# Shaping a minibinder for the tRNA-binding domain of methionine–tRNA ligase

The target was the tRNA-binding domain of *Staphylococcus aureus* methionine–tRNA ligase, the enzyme that attaches methionine to its tRNA.

Target sequence: DFDKVEIKAATIIDAEHVKKSDKLLKIQVDLDSEQRQIVSGIAKFYTPDDIIGKKVAVVTNLKPAKLMGQKSEGMILSAEKDGVLTLVSLPSAIPNGAVIK

The binder was a 94-residue minibinder with this starting sequence: SVLEEIRERAVAVARRRYGSEEVVRELRRRVRRAIREHGTLFAVFAAIFRVAGEAEGGVSDDLGEELYEGTVKDLDEDEAENAFVAAFMLFHNQ

A model of the two together, with the target as the first chain:
Amino acid sequence: DFDKVEIKAATIIDAEHVKKSDKLLKIQVDLDSEQRQIVSGIAKFYTPDDIIGKKVAVVTNLKPAKLMGQKSEGMILSAEKDGVLTLVSLPSAIPNGAVIK
Amino acid sequence: SVLEEIRERAVAVARRRYGSEEVVRELRRRVRRAIREHGTLFAVFAAIFRVAGEAEGGVSDDLGEELYEGTVKDLDEDEAENAFVAAFMLFHNQ
């Protein structure tokens, strides 16, 4: 059974809106050894252009899921409070695939 | 409140999907507790997925889609879909 979360640094390399949803983005992340699609509910806070190039923290050891016809192979970490939402970002110097502890 | 609205939307989904007043009562109980103890979107969706997952032996893609459509897709709360997707991904993993 899974009992430990694995988090790695990744770069967002593409993003676009999910069809028929105002609030979901489908996001491509580069983990160095692979690229993955992640579905995230952040479209009211970020446009695709806002996030391309950002280095973010990704939970990488979740079972793939499908939502609104789109495969999601992880979760990008975010923080929210009082109507403010932001992605947990990392400095550009950290290589993709770096383990976050 | 928006949290109570989500609860009632989730109850409607559970009634349609499971046809079980036992599941509906448990859902109301668990979500009321989550609202009282935490008061967050994430805690509410986590409670919903926990009850629904217990009712059918896991959280499938189909369950996630039905709950998305029934509770959050047209909800007027900008933060709700992020919280929903986080809870879905975590409980789907179980």

The site on the target spanned strands and loops. It offered nonpolar side chains, including L24, F45, L62, L67, M68, M75 and L85, among exposed backbone groups, several lysines and the acidic E80. Binder helix 4 lay along target residues A65 to M68, the following loop met K23, K44 and F45, and helix 5 covered much of the remainder.

All structures and binding outcomes here came from computation, and none was measured. Each candidate was built from, and compared with, the best design up to that point, called the working design.

## The middle of helix 5

The first candidate combined F84M and A86L and was predicted to underperform the starting design by a wide margin. Binder F84 had rested against target L67, whereas M84 found no steady partner. At binder position 86, leucine pressed against target M75, which alanine had only grazed. Nearby, binder F88 also lost target L67. Weaker packing around L67 may have contributed, but the two changes could not be judged separately, and neither was kept.

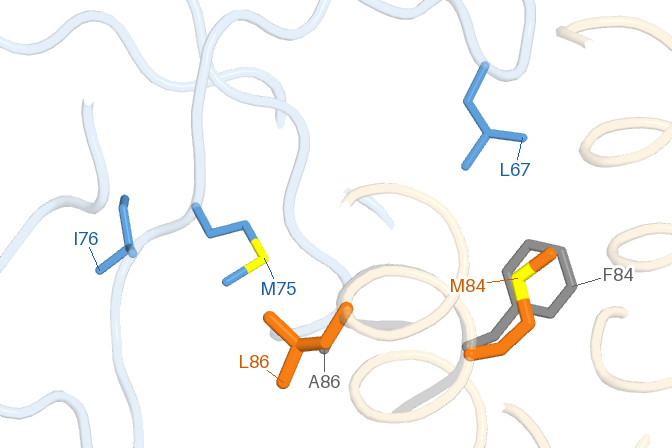
F84M and A86L near target L67, M75 and I76, with old side chains in gray, new ones in orange and target residues in blue. The close-ups each come from a single predicted structure, whose polar contacts are dashed; the text goes by what most predictions agree on, which may be fewer bonds.

## Helix 4 and the target strand at K66

Relative to the working design, D61V was predicted to strongly disfavor complex formation. Binder D61 had lain against target A65 and K66 and hydrogen-bonded to the K66 backbone. Valine's side chain cannot form that bond, a plausible cause of the decline. The complex could not be modelled reliably, however, so the new contacts were unknown.

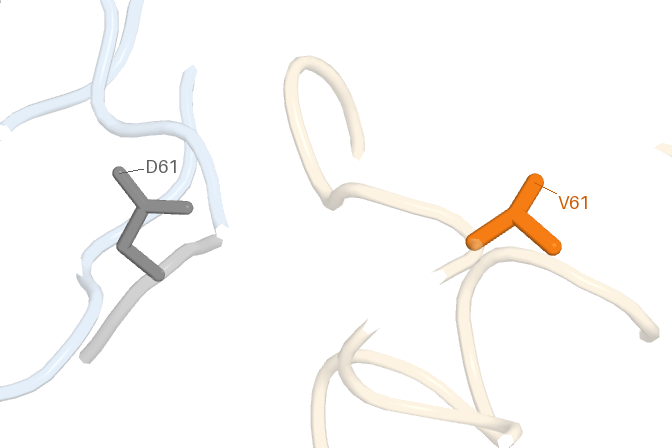
D61V, with the old binder laid onto the new pose and no target residue near enough to be drawn.

D61S, when placed in the working design, seemed unfavorable to predicted binding. Serine preserved the contact and backbone hydrogen bond with target K66 but lost A65. The penalty was smaller than for valine, suggesting that a short polar side chain could do part of aspartate's job. The binder retained D61.

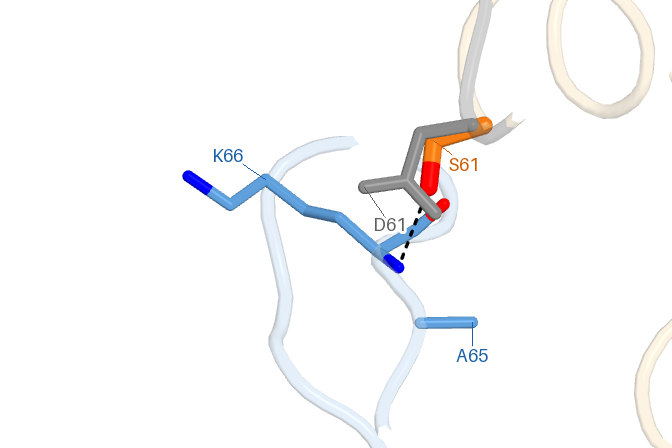
D61S beside target A65 and K66.

## The loop and the length of helix 5

With D78P and E79L together, the binder was predicted to perform like the working design. Proline touched target K44 and F45, as aspartate had. Leucine kept target F45, added packing with E80 and L85, and removed a negative charge near E80, but it gave up a hydrogen bond to the G83 backbone. These gains and losses may have cancelled, and the pair was not adopted.

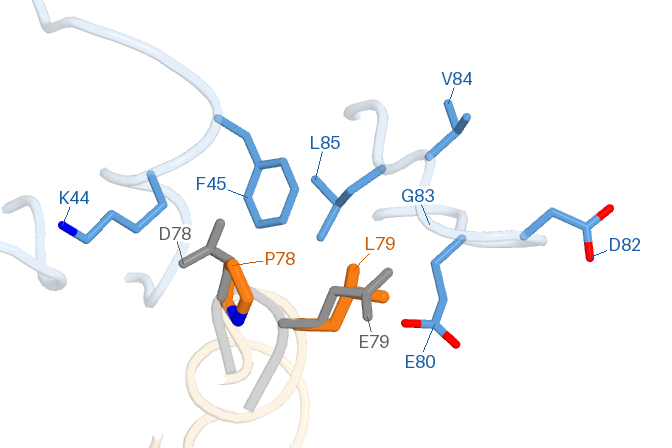
D78P and E79L with target K44, F45, E80, G83 and L85.

Compared with the working design, N82R with A86I appeared to disfavor complex formation in the model. Arginine reproduced asparagine's contacts with target G41 and L85 and its hydrogen bond to S78, while isoleucine settled against target M75. Elsewhere, binder D78 lost target F45, binder E79 lost its bond to target G83, and binder F88 lost target L67. The added bulk may have shifted the helix, though neither change could be singled out. Both were dropped.

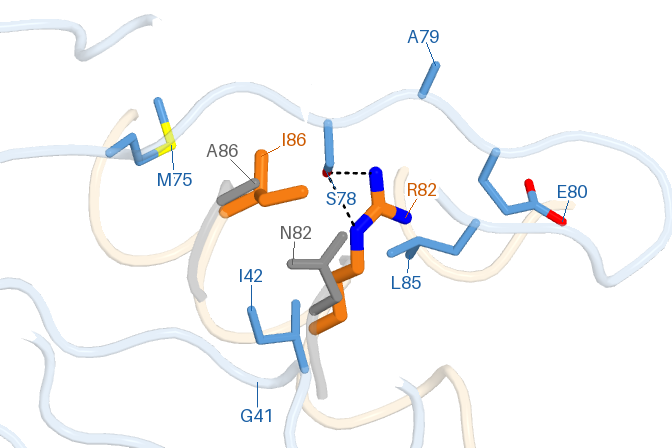
N82R and A86I among target G41, M75, S78 and L85.

N93W, introduced into the working design, was computed to be unfavorable to binding. Asparagine had touched target L62 and hydrogen-bonded to the K63 backbone. Tryptophan spread across target D1, F2, N61, L62 and K63, bonding to the backbone of D1 instead. The broader contact apparently did not make up for the original bond or for losses elsewhere along helix 5, so N93 stayed.

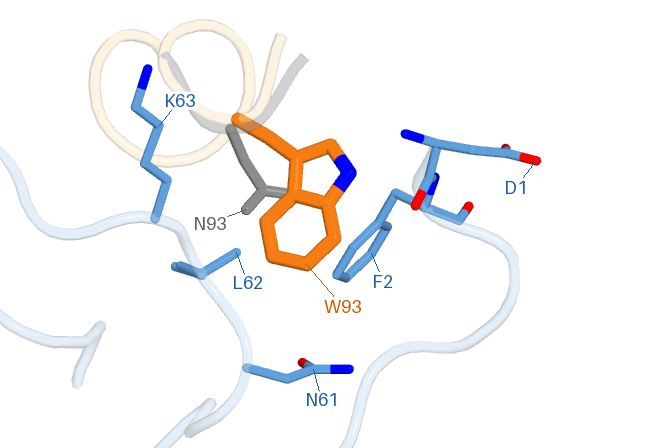
N93W with target D1, F2, N61, L62 and K63.

The candidate carrying N82S was predicted to fall short of the working design. Serine made a backbone-to-backbone hydrogen bond with target G41, but asparagine's packing against G41 and L85 and its bond to S78 were gone. Serine was probably too short to span these partners, and the binder kept N82.

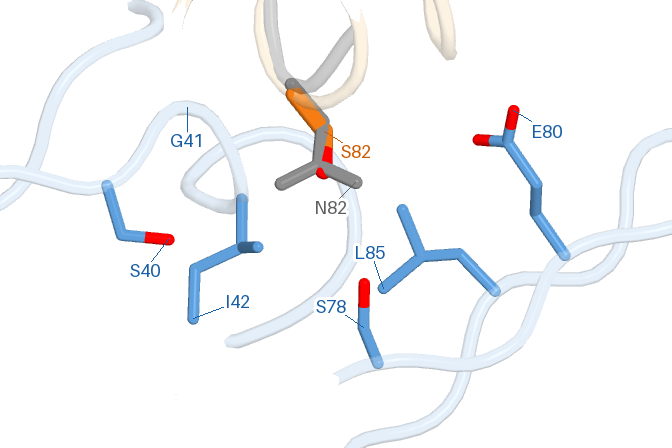
N82S near target G41, I42, S78 and L85.

## Position 61 on helix 4

Relative to the working design, D61W was expected to disfavor complex formation severely. No trustworthy pose emerged to show what replaced aspartate's contacts with target A65 and K66. Like valine, tryptophan lacks a side-chain oxygen to accept a hydrogen bond, and its size may have added a further difficulty. The change was discarded.

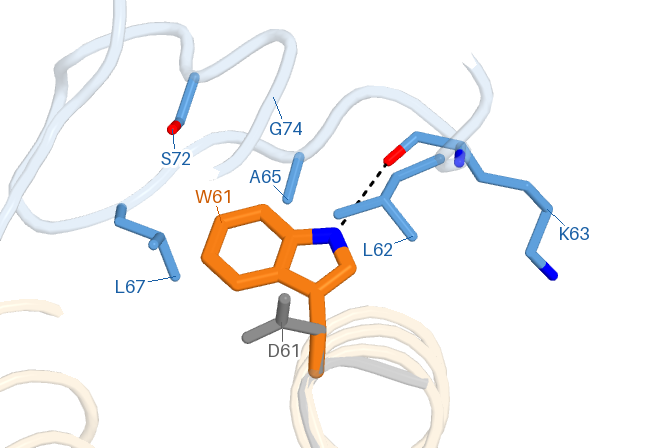
D61W, with the old binder laid onto the new pose and target L62, K63, A65 and L67 among the residues drawn.

## Facing target F45 and M75

D78P and A86N, when placed together in the working design, seemed favorable to predicted binding. Proline kept the contacts with target K44 and F45, and asparagine reached target M75 more fully than alanine had. Proline may have stiffened the loop leading into helix 5, while asparagine may have filled space beside M75. The credit could not be divided, since proline had previously appeared only alongside another change. Both were carried forward into the new working design.

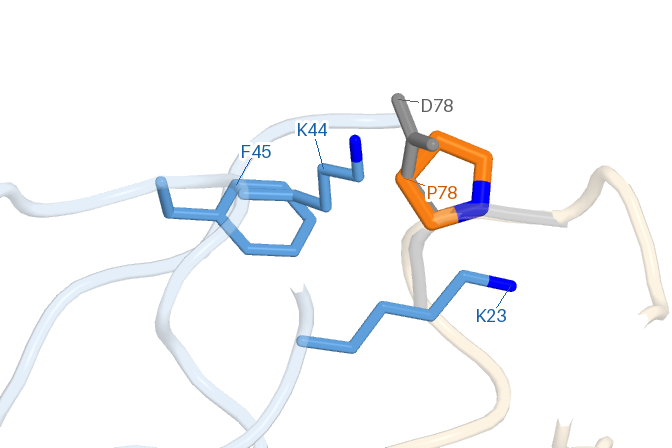
D78P beside target K23, K44 and F45.

With P78Y, the binder was predicted to underperform this working design. Tyrosine met the same target residues, K44 and F45, and contacts were even gained elsewhere, including a salt bridge from binder E81 to target K23. The contacts therefore did not explain the decline. Losing proline's restraint on the backbone was one possible cause, and P78 remained.

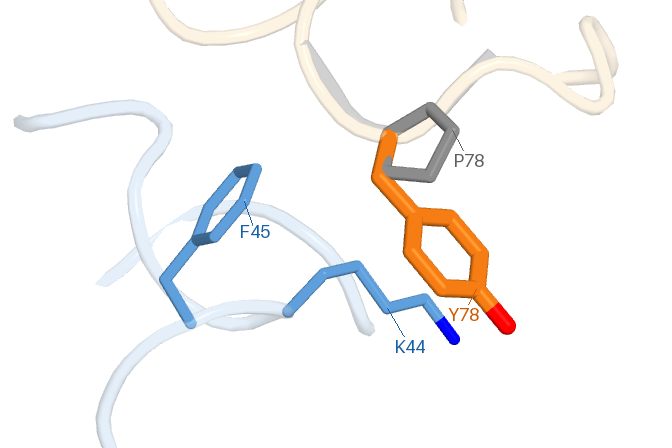
P78Y beside target K44 and F45.

## Both helices around target A65 to L67

Against the working design, D61W with V85Y was computed to disfavor complex formation sharply. Binder V85 had only brushed target L24, V39, G41 and L67, and the candidate gave no dependable pose in which to examine either new side chain. Because D61W alone had caused a large decline in the starting design, this result said little about tyrosine at position 85. Neither change was kept.

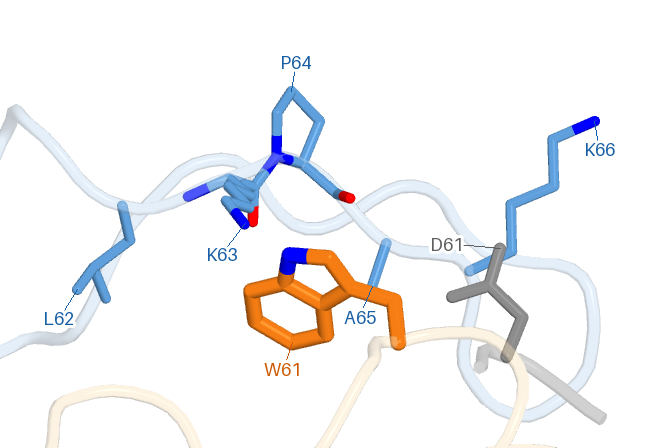
D61W with target L62, K63, P64, A65 and K66.

## The first turn of helix 5

E81L, set into the working design, seemed inconsequential for predicted binding. Leucine lay against target K23, L24 and G41, just as glutamate had, while contacts elsewhere were both gained and lost. A nonpolar side chain of similar size apparently offered no advantage here, and it was not adopted.

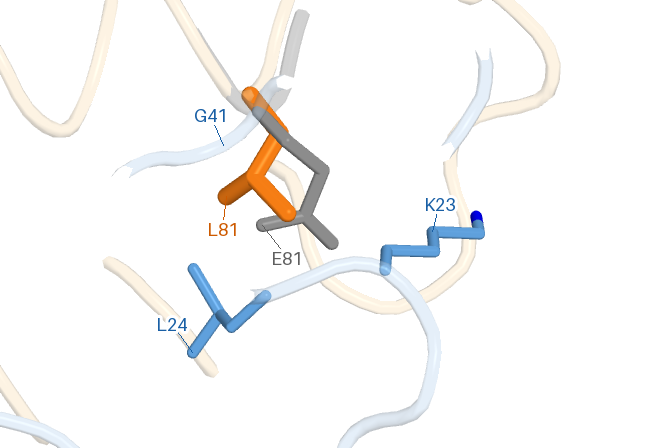
E81L beside target K23, L24 and G41.

The E79A candidate was predicted to outperform the working design. Alanine kept the contacts with target F45 and E80 and lost the hydrogen bond to the G83 backbone, while binder Y68 regained a bond to target S21. The change also removed a negative charge close to target E80, which plausibly relieved repulsion. Leucine had removed that charge without a net gain, so small size may also have mattered, although it was tested with D78P in the starting design. E79A joined the working design.

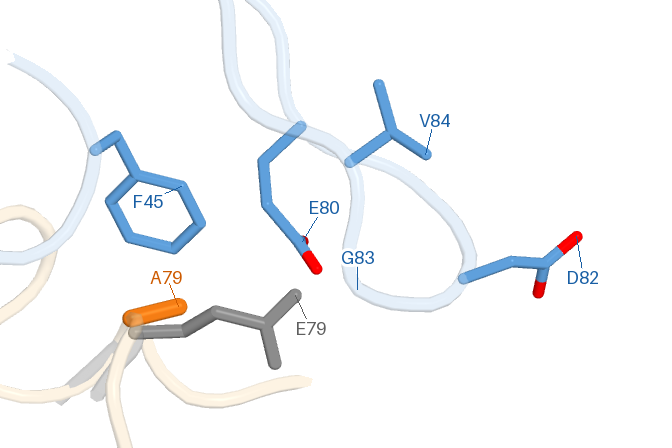
E79A near target F45, E80 and G83.

Relative to that design, E81A appeared to favor complex formation in the model. Alanine preserved glutamate's contacts with target K23 and G41, and the backbone of binder V72 gained a hydrogen bond to K23. Since leucine had made no clear difference, removing the charge seemed an insufficient explanation. A small, helix-favoring residue may have let the binder settle better around target K23. E81A was carried forward.

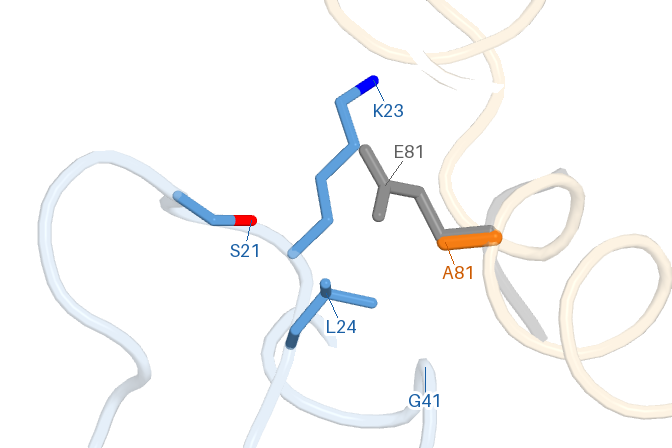
E81A with target S21, K23, L24 and G41.

## Helix 4 beside target L67

G64R, when added to the working design, seemed to make little difference to predicted binding. Glycine had scarcely reached target L67, whereas arginine lay against it and hydrogen-bonded to the K66 backbone. Binder H92 also gained contacts with target K63 and P64, but binder D61 lost its hold on target A65 and K66. Arginine appeared to have taken over aspartate's role without adding to it, and G64 was retained.

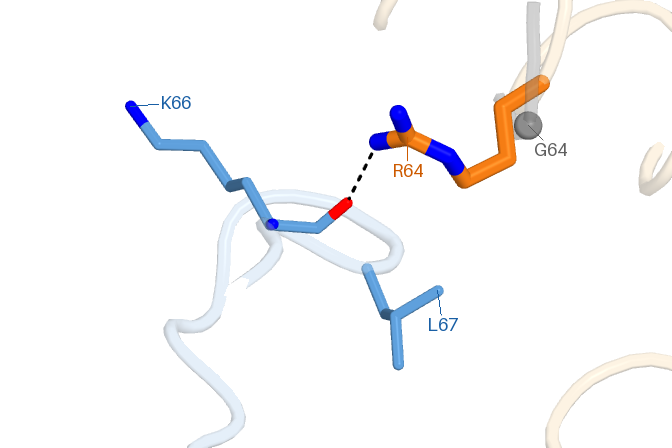
G64R beside target K66 and L67.

## The whole interface

The best design in the series carried D78P, E79A, E81A and A86N. Its predicted binding ranked far above that of the starting design, and its interface was modelled with confidence.

Final sequence: SVLEEIRERAVAVARRRYGSEEVVRELRRRVRRAIREHGTLFAVFAAIFRVAGEAEGGVSDDLGEELYEGTVKDLDEPAAANAFVNAFMLFHNQ

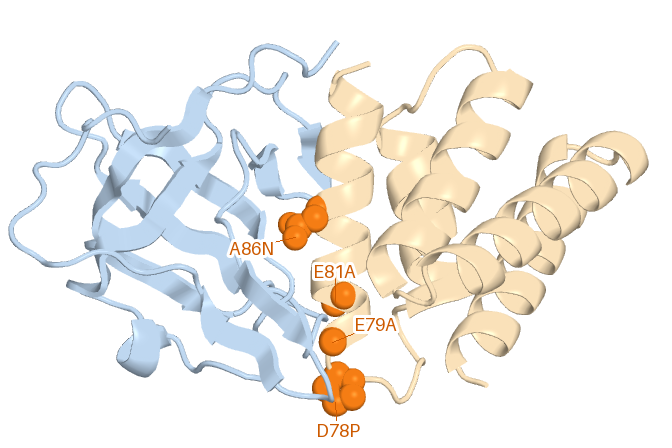
The final complex, with the target in pale blue, the binder in pale orange and the side chains that differ from the start as orange spheres.

The predictions favored a binder that combined hydrogen bonds to the target's backbone with cover for its nonpolar side chains. On helix 4, binder D61 and E65 bonded to the backbone of target K66 and M68, and the aromatic Y68 covered target L24, L67 and M68. On helix 5, binder N82 bonded to target G41 and S78, and binder N93 to target K63. The binder's nonpolar F88, M89 and L90 lay over target A65, L62 and M75, although these three, like E65 and Y68, were never varied.

Among the residues compared, the predictions preferred aspartate at binder position 61, asparagine at 82 and 93, alanine at 79 and 81, and proline at 78 together with asparagine at 86. They argued most strongly against valine or tryptophan at 61 and the F84M–A86L pair. They also disfavored serine at 61 or 82, tyrosine at 78, tryptophan at 93, the N82R–A86I pair and a glutamate facing target E80. Overall, they favored compact, well-placed side chains over added bulk, even when the bulk touched more of the target.